# Reshaping a minibinder for a DUF2017 protein

The target is a DUF2017 domain-containing protein from Verrucomicrobiota.

Target sequence: MSRKLEFRLDTNAIRPIVQHVRVLLLKLGEELAAPNGVPGDDEIMSEFWSRDLLDSQRKDIAAIAELFDDDFMETGRTTVDVEDVDLVLKGCTVIRLKLRESILASIDDELLESGELKLSELTDEQESGYQTYVLFASLQELIISRMVP

Starting binder: MKEYTVLQIELLIEKAAKKKDTPEVKEVIRKTKKKLEELKEKGSEKEVLEFLALVSHKFDQVLN

Predicted complex (target, then binder):
Amino acid sequence: MSRKLEFRLDTNAIRPIVQHVRVLLLKLGEELAAPNGVPGDDEIMSEFWSRDLLDSQRKDIAAIAELFDDDFMETGRTTVDVEDVDLVLKGCTVIRLKLRESILASIDDELLESGELKLSELTDEQESGYQTYVLFASLQELIISRMVP
Amino acid sequence: MKEYTVLQIELLIEKAAKKKDTPEVKEVIRKTKKKLEELKEKGSEKEVLEFLALVSHKFDQVLN
């Protein structure tokens, strides 16, 4: 029988970003998170890139859409089958990459990573994007820590 | 955040090595390790994230 991971997230963290998440998922169904990224000057990354990445991305964001349904957005509770964990992790990666390519592109990489970013210096849209980024980064870290002994 | 992204790639490598022992999978692992070492020393978290997206897809292709 499949094992399940149960997550409970604060609805106060989810509700302000729900519309942003829905918009991101629609856009990620149409184009790659980093459509002009990376492959041109790196042999290994170019080799790993393929035309069916968008089809794969669509599966990843479908896993996120199933996670972020109306019930989850109202209660903060969800479960993920252990066999779906890889899809959820990939979806988190795709969303974070999209945000880094768009609304967060102007923010210094070190500030995003350190958590020393001053929210008062962000536009409302950047703040929403940053909150979304942190939520998905935290979800990835939570999942990964349950996978490591 | 970079450290968790690196860890995620390392877990993909470990899972792949346990799941399938073919020359193709070994070569993807070798290339993944090579690039990861470069990124650990000089890569931004965004670059590691970009690599993670490609690595995840590549392992899906060769393991399935």
């Amino acid at each position: 029988m499949s094992r399940k991971l149960e997550f409970r997230l604060d609805t106060n963290a989810i509700r302000p970003i729900v519309q942003h998440v829905r918009v991101l998922l629609l856009k990620l169904g149409e184009e790659l998170a980093a459509p002009n990224g990376v492959p041109g000057d790196d042999e290994i990354m170019s080799e790993f890139w393929s035309r069916d990445l968008l089809d794969s991305q669509r599966k990843d964001i479908a896993a996120i859409a199933e996670l972020f349904d109306d019930d989850f957005m109202e209660t903060g509770r969800t479960t993920v089958d252990v066999e779906d964990v890889d899809l959820v992790l990939k979806g988190c990666t795709v969303i974070r990459l999209k945000l880094r390519e768009s609304i967060l592109a102007s923010i210094d990489d070190e500030l995003l990573e350190s958590g020393e970013l001053k929210l008062s210096e962000l536009t409302d849209e950047q703040e929403s994007g940053y909150q979304t980024y942190v939520l998905f980064a935290s979800l990835q870290e939570l999942i990964i820590s349950r996978m490591v002994p | 955040m970079k450290e968790y992204t690196v860890l995620q790639i390392e877990l993909l490598i470990e899972k792949a090595a346990k799941k399938k022992d073919t020359p193709e999978v070994k070569e993807v692992i070798r290339k993944t390790k090579k690039k990861l070492e470069e990124l650990k020393e000089k890569g931004s978290e965004k670059e590691v994230l970009e690599f993670l997206a490609l690595v995840s897809h590549k392992f899906d292709q060769v393991l399935n």

All structures and binding outcomes here are computed, not measured.

## 1. E50Y/L54A

In helix 3 of the starting binder, our first reference, Glu50 touches target Leu97 near the like-charged Glu101, while Leu54 nestles among target Met45, Phe48, Trp49 and Leu53. Predicted binding for E50Y/L54A is about equivalent, so neither swap is kept.

Tyr50 hydrogen-bonds to Glu101, but little Ala54 loses Phe48 and Leu53. A gain and a loss may cancel.

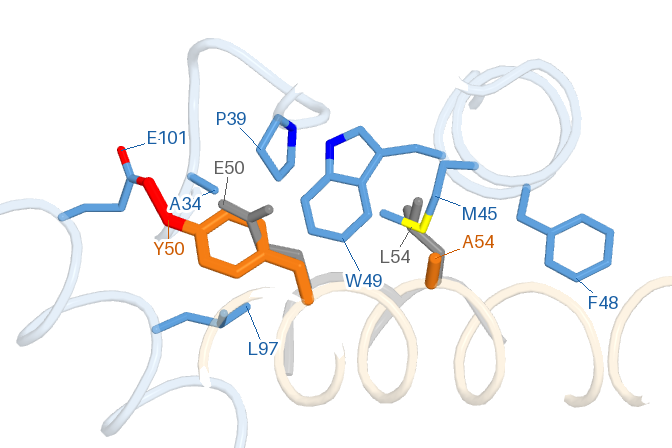
E50Y/L54A, with old side chains gray, new ones orange, and target residues including Phe48 and Glu101 blue. Each close-up shows one of several predicted models, with close polar atoms joined by dashes; the text counts only contacts that most of the models share.

## 2. A53I

Binder Ala53, in helix 3, only grazes target Thr93. With A53I in the sequence, predicted affinity is higher, and this candidate becomes the reference.

Ile53 reaches target Lys90, Thr93 and Val94, probably filling space that alanine's methyl group leaves empty.

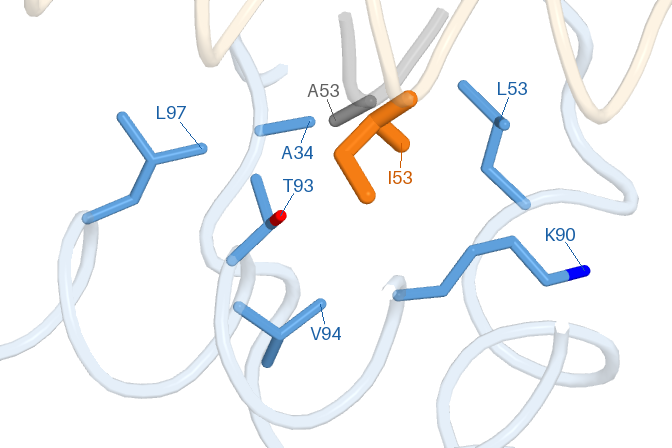
A53I beside target Lys90, Thr93 and Val94.

## 3. M1N/E50F

The binder's terminal Met1 brushes target Arg96 and Glu141, and Glu50 rests on target Leu97. The M1N/E50F candidate's modelled grip is far looser than the reference's.

Asn1 makes little contact, while Phe50 spreads onto target Ala34, Gly37, Val38, Ile44 and Met45. Binder Leu7 loses target Ile144 and Val148, so the extra contacts may come at helix 1's expense.

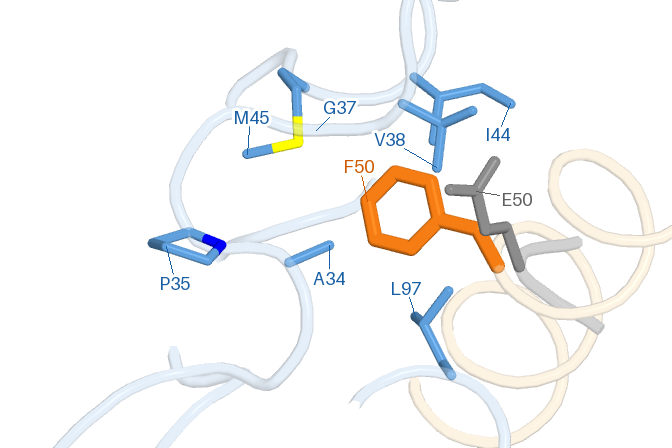
E50F among target Ala34, Val38, Met45 and Leu97.

## 4. L54F

Binder Leu54 occupies the hydrophobic patch around target Phe48 and Trp49. The L54F mutant is expected to bind less avidly than the reference.

Phe54 keeps those partners and adds target Pro35 and Pro39, but binder Lys35 loses packing against target Asp42 and Met45. The ring may be too bulky.

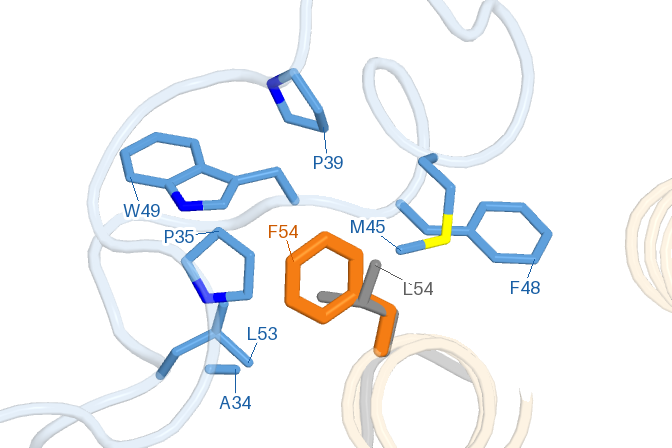
L54F with target Pro35, Pro39, Phe48 and Trp49.

## 5. K31M/K58W

Binder Lys31, in helix 2, touches target Ile44 and forms a salt bridge with Glu47. Lys58, in helix 3, leans on target Phe48. K31M/K58W likely makes a looser binder, by the prediction.

Neither replacement finds a lasting partner, and binder Lys35 loses its bridge to target Asp42. This acidic stretch seems to prefer positive neighbours.

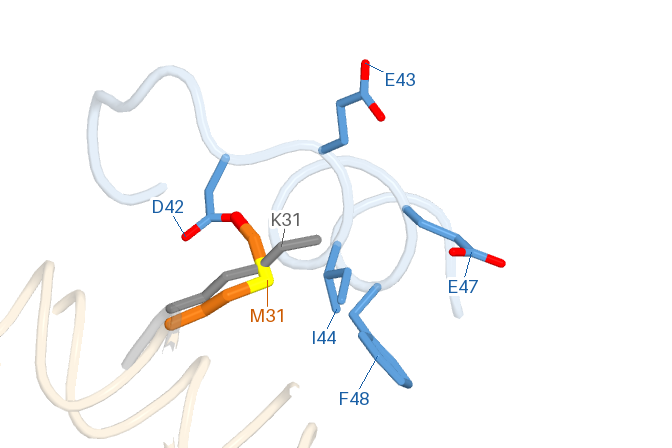
K31M near target Ile44 and Glu47.

## 6. I53Q

Binder Ile53 lies against target Lys90, Thr93 and Val94. According to the prediction, I53Q leaves the binder about as good at holding the target, and isoleucine stays.

Gln53 touches target Leu53 and Val94 and hydrogen-bonds to target Gln57. That polar bond may compensate for lost hydrophobic packing.

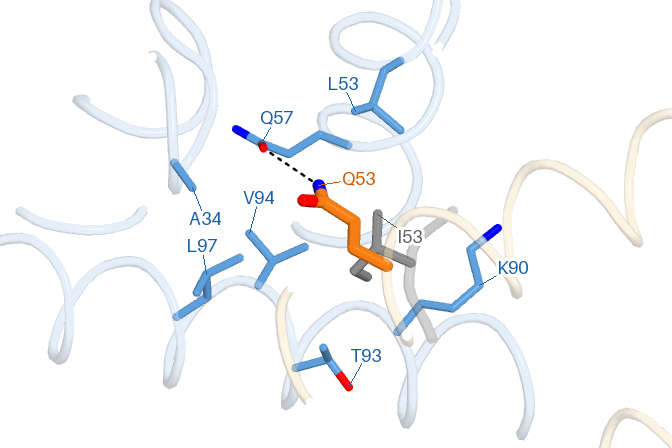
I53Q with target Leu53, Gln57 and Val94.

## 7. Y4K/K58Y

Binder Tyr4, in helix 1, covers target Glu141 and Ile144, while Lys58 meets target Phe48. Against the reference, computed binding for Y4K/K58Y is far worse.

Tyr58 still meets Phe48, but Lys4 retains only Glu141, and binder Leu7 also leaves Ile144. Helix 1 may need the aromatic ring, although the swaps are not separated.

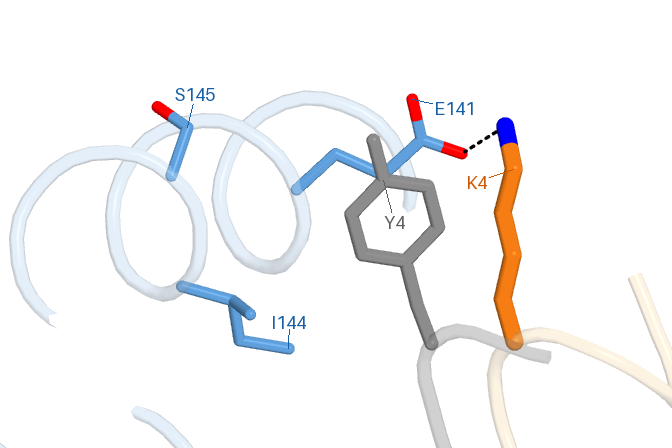
Y4K beside target Glu141 and Ile144.

## 8. L7F/E50K

Binder Leu7 contacts target Ile144 and Val148, and Glu50 contacts target Leu97. Once L7F/E50K is in place, predicted affinity is lower.

Phe7 keeps the same partners, and Lys50 gains a salt bridge to target Glu101. However, binder Gln8 and Leu11 lose target Leu89 and Met147, respectively. Perhaps the larger ring unsettles helix 1 enough to outweigh the charge pair.

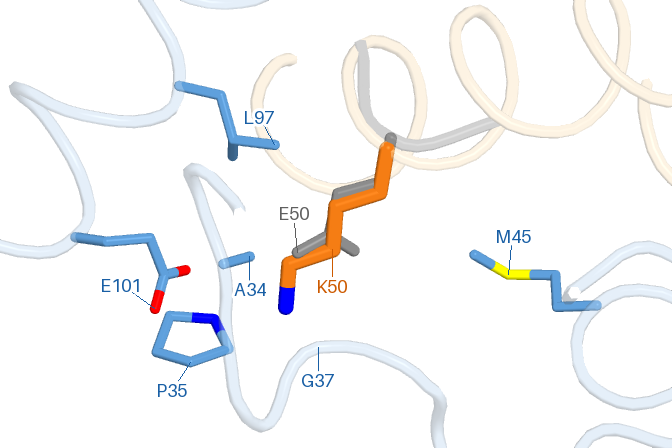
E50K near target Leu97 and Glu101.

## 9. L49F/S56Y

On binder helix 3, Leu49 sits against target Thr93, Arg96 and Leu97, and Ser56 against target Lys90. The L49F/S56Y candidate's predicted grip is looser than before.

Phe49 preserves leucine's contacts, and Tyr56 adds target Asp86 and Leu89. Helix 1 again sheds contacts, suggesting that added bulk props it away.

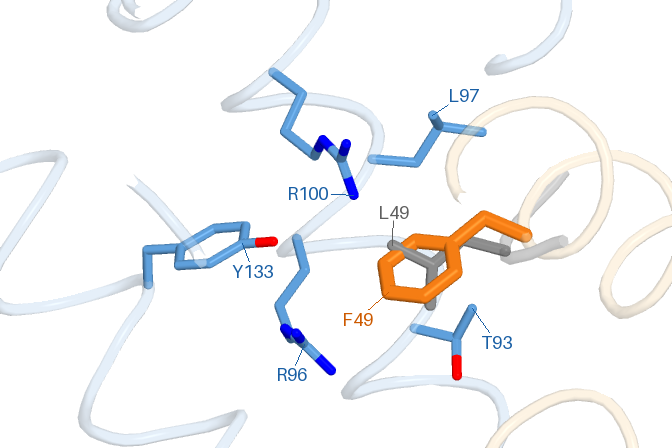
L49F against target Thr93, Arg96 and Leu97.

## 10. K58R

Binder Lys58 lies along target Phe48. The K58R mutant is predicted to bind much as the reference does, so lysine remains.

Arg58 touches the same ring, plausibly because both side chains offer a long, flexible stem with a positive tip.

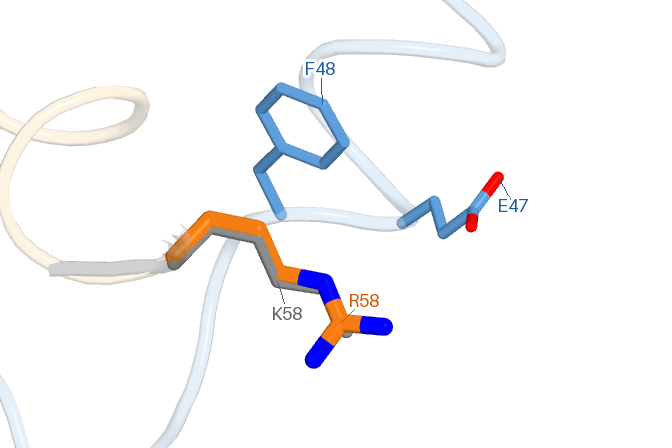
K58R beside target Glu47 and Phe48.

## 11. M1Y/K35I

Binder Met1 is scarcely engaged, whereas helix 2's Lys35 touches target Ile44 and Met45 and bridges to Asp42. Modelling suggests that M1Y/K35I makes a far looser binder.

Tyr1 gains a backbone hydrogen bond to target Glu113 and contacts Tyr133, Ala137 and Glu141. Ile35 reaches target Phe48 but forfeits the Asp42 bridge, which may matter more than the added packing.

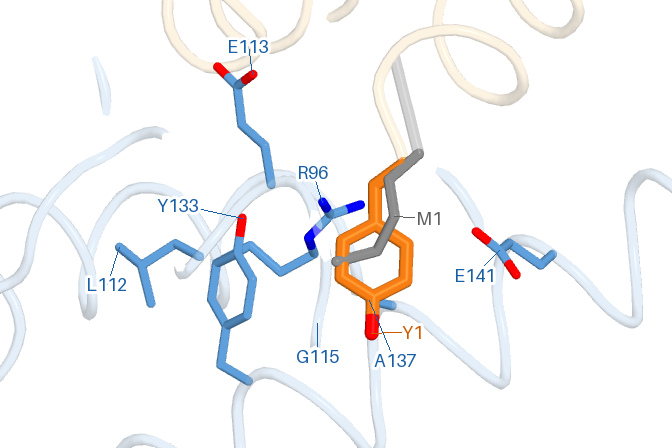
M1Y among target Glu113, Tyr133, Ala137 and Glu141.

## 12. T5L/Q8N

In binder helix 1, Thr5 skims target Arg96, while Gln8 touches target Leu89 and Ile144 and hydrogen-bonds to Gln140. According to the prediction, T5L/Q8N holds the target better, and it becomes the reference.

Leu5 stays peripheral, and the shorter Asn8 keeps Gln140 and Ile144. Binder Tyr4 gains a hydrogen bond to Arg96, so the helix may settle more comfortably, though neither swap can claim sole credit.

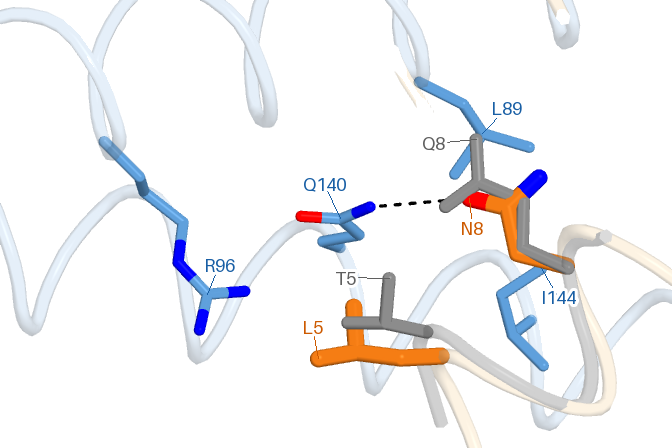
T5L/Q8N with target Leu89, Arg96, Gln140 and Ile144.

## 13. E50K/Q61E

Binder Glu50 sits on target Leu97 close to Glu101, and Gln61, late in helix 3, hydrogen-bonds to target Ser50. Compared with the reference, E50K/Q61E has better computed binding, and both swaps carry forward.

Lys50 turns repulsion into a salt bridge with Glu101. Glu61 loses its hydrogen bond and approaches the like-charged target Asp52. Lys50 looks the likelier contributor, but it is never tested alone and does not rescue candidate 8.

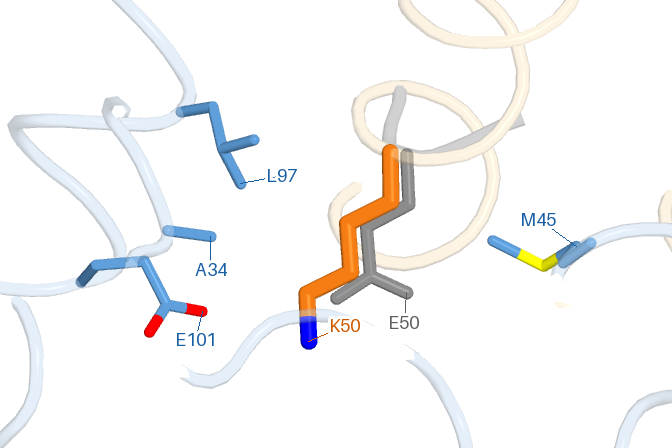
E50K alongside target Leu97 and Glu101.

## 14. N8Q/I53L

Binder Asn8 engages target Gln140 and Ile144, and Ile53 now touches target Thr93, Val94 and Leu97. With N8Q/I53L, expected affinity drops.

Gln8 regains target Leu89, while binder Leu53 loses Val94. Leucine's different branching may fit less well, though the restored glutamine could also contribute.

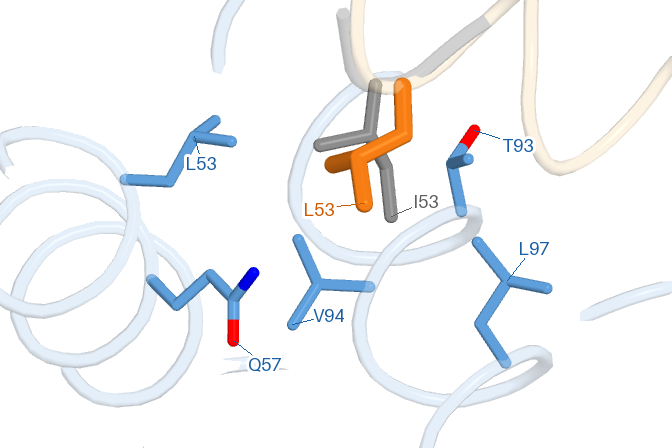
I53L near target Thr93, Val94 and Leu97.

## 15. S44D/L54E

Ser44, in a binder loop, lightly brushes target Glu113, and Leu54 fills the patch around target Phe48. The S44D/L54E candidate's predicted grip is far looser.

No reliable bound arrangement emerges, so new contacts cannot be read. Burying a charge among hydrophobic side chains is a plausible cause.

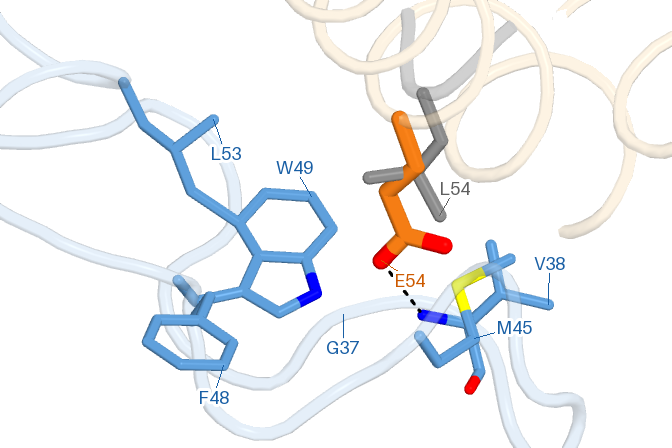
L54E with target Met45, Phe48, Trp49 and Leu53.

## 16. I53L

Binder Ile53 spans target Thr93, Val94 and Leu97. The single I53L mutant is expected to bind less avidly than the reference.

Leucine retains only Val94. Since glutamine is tolerated here in an earlier reference, fit seems to matter more than hydrophobicity alone.

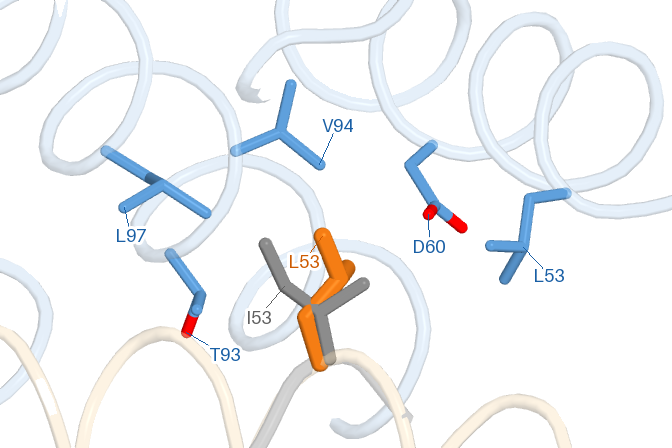
I53L beside target Thr93, Val94 and Leu97.

## 17. K46Y

Binder Lys46, early in helix 3, touches target Arg100 and bridges to Glu101. K46Y is predicted to make the binder neither appreciably tighter nor looser, and is not kept.

Tyr46 adds target Leu97 and hydrogen-bonds to Glu101, while binder Lys50 loses its bridge. New packing may offset the lost charge pairing.

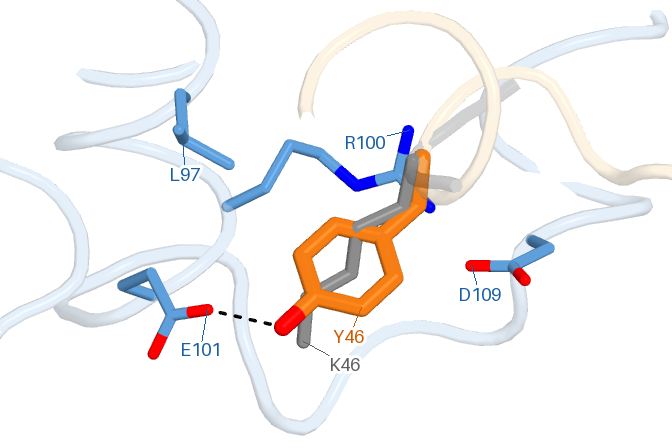
K46Y with target Leu97, Arg100 and Glu101.

## 18. N8I/L49E

Binder Asn8 hydrogen-bonds to target Gln140, and Leu49 rests against target Thr93, Arg96 and Leu97. According to the prediction, N8I/L49E makes the binder far worse at holding the target.

Ile8 touches target Leu89 and Ile144 but loses the hydrogen bond. Glu49 bridges to target Arg96 and Arg100 yet leaves Leu97. Those bridges may not repay the cost of stripping water from a carboxylate.

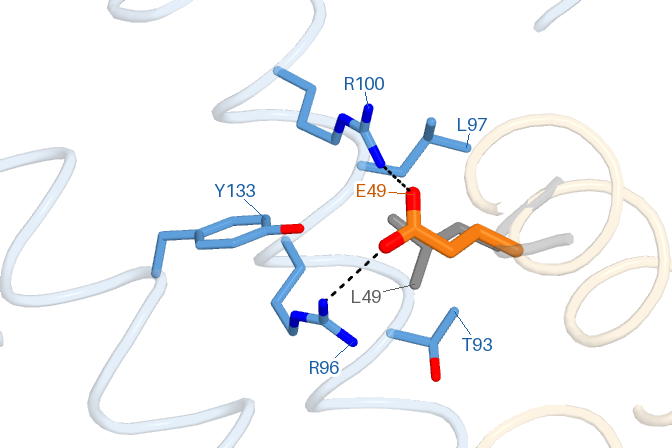
L49E among target Thr93, Arg96, Leu97 and Arg100.

## What this target wants

The best design is candidate 13, which carries T5L/Q8N/E50K/A53I/Q61E. It has a confidently modelled interface and is predicted to bind far better than the start.

Final binder: MKEYLVLNIELLIEKAAKKKDTPEVKEVIRKTKKKLEELKEKGSEKEVLKFLILVSHKFDEVLN

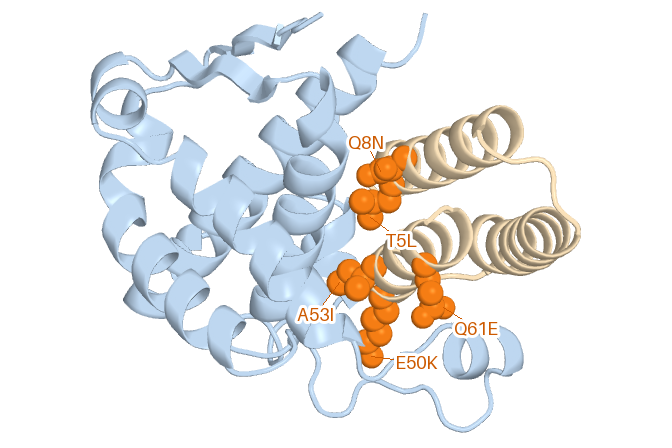
The final complex, with the target pale blue, the binder pale orange, and side chains that differ from the start as orange spheres.

The predictions favor a well-fitted hydrophobic centre on binder helix 3: Leu49 and Ile53 against the target surface around Thr93 and Leu97, and Phe51 and Leu54 against target Met45 and Phe48. On helix 1, they favor Tyr4, Leu7 and Leu11 around target Ile144, with an amide at position 8 to bond with target Gln140.

Complementary charges surround this centre. Binder Lys31 and Lys35 pair with target Glu47 and Asp42, binder Lys46 and Lys50 with target Glu101, and binder Glu45 with target Arg96 and Arg100.

Single swaps argue against leucine at binder position 53 and phenylalanine at 54. Paired swaps suggest, less firmly, avoiding acids at 49 or 54, the loss of helix 2's salt bridges, and bulky rings that add local contacts while helix 1 loses its own.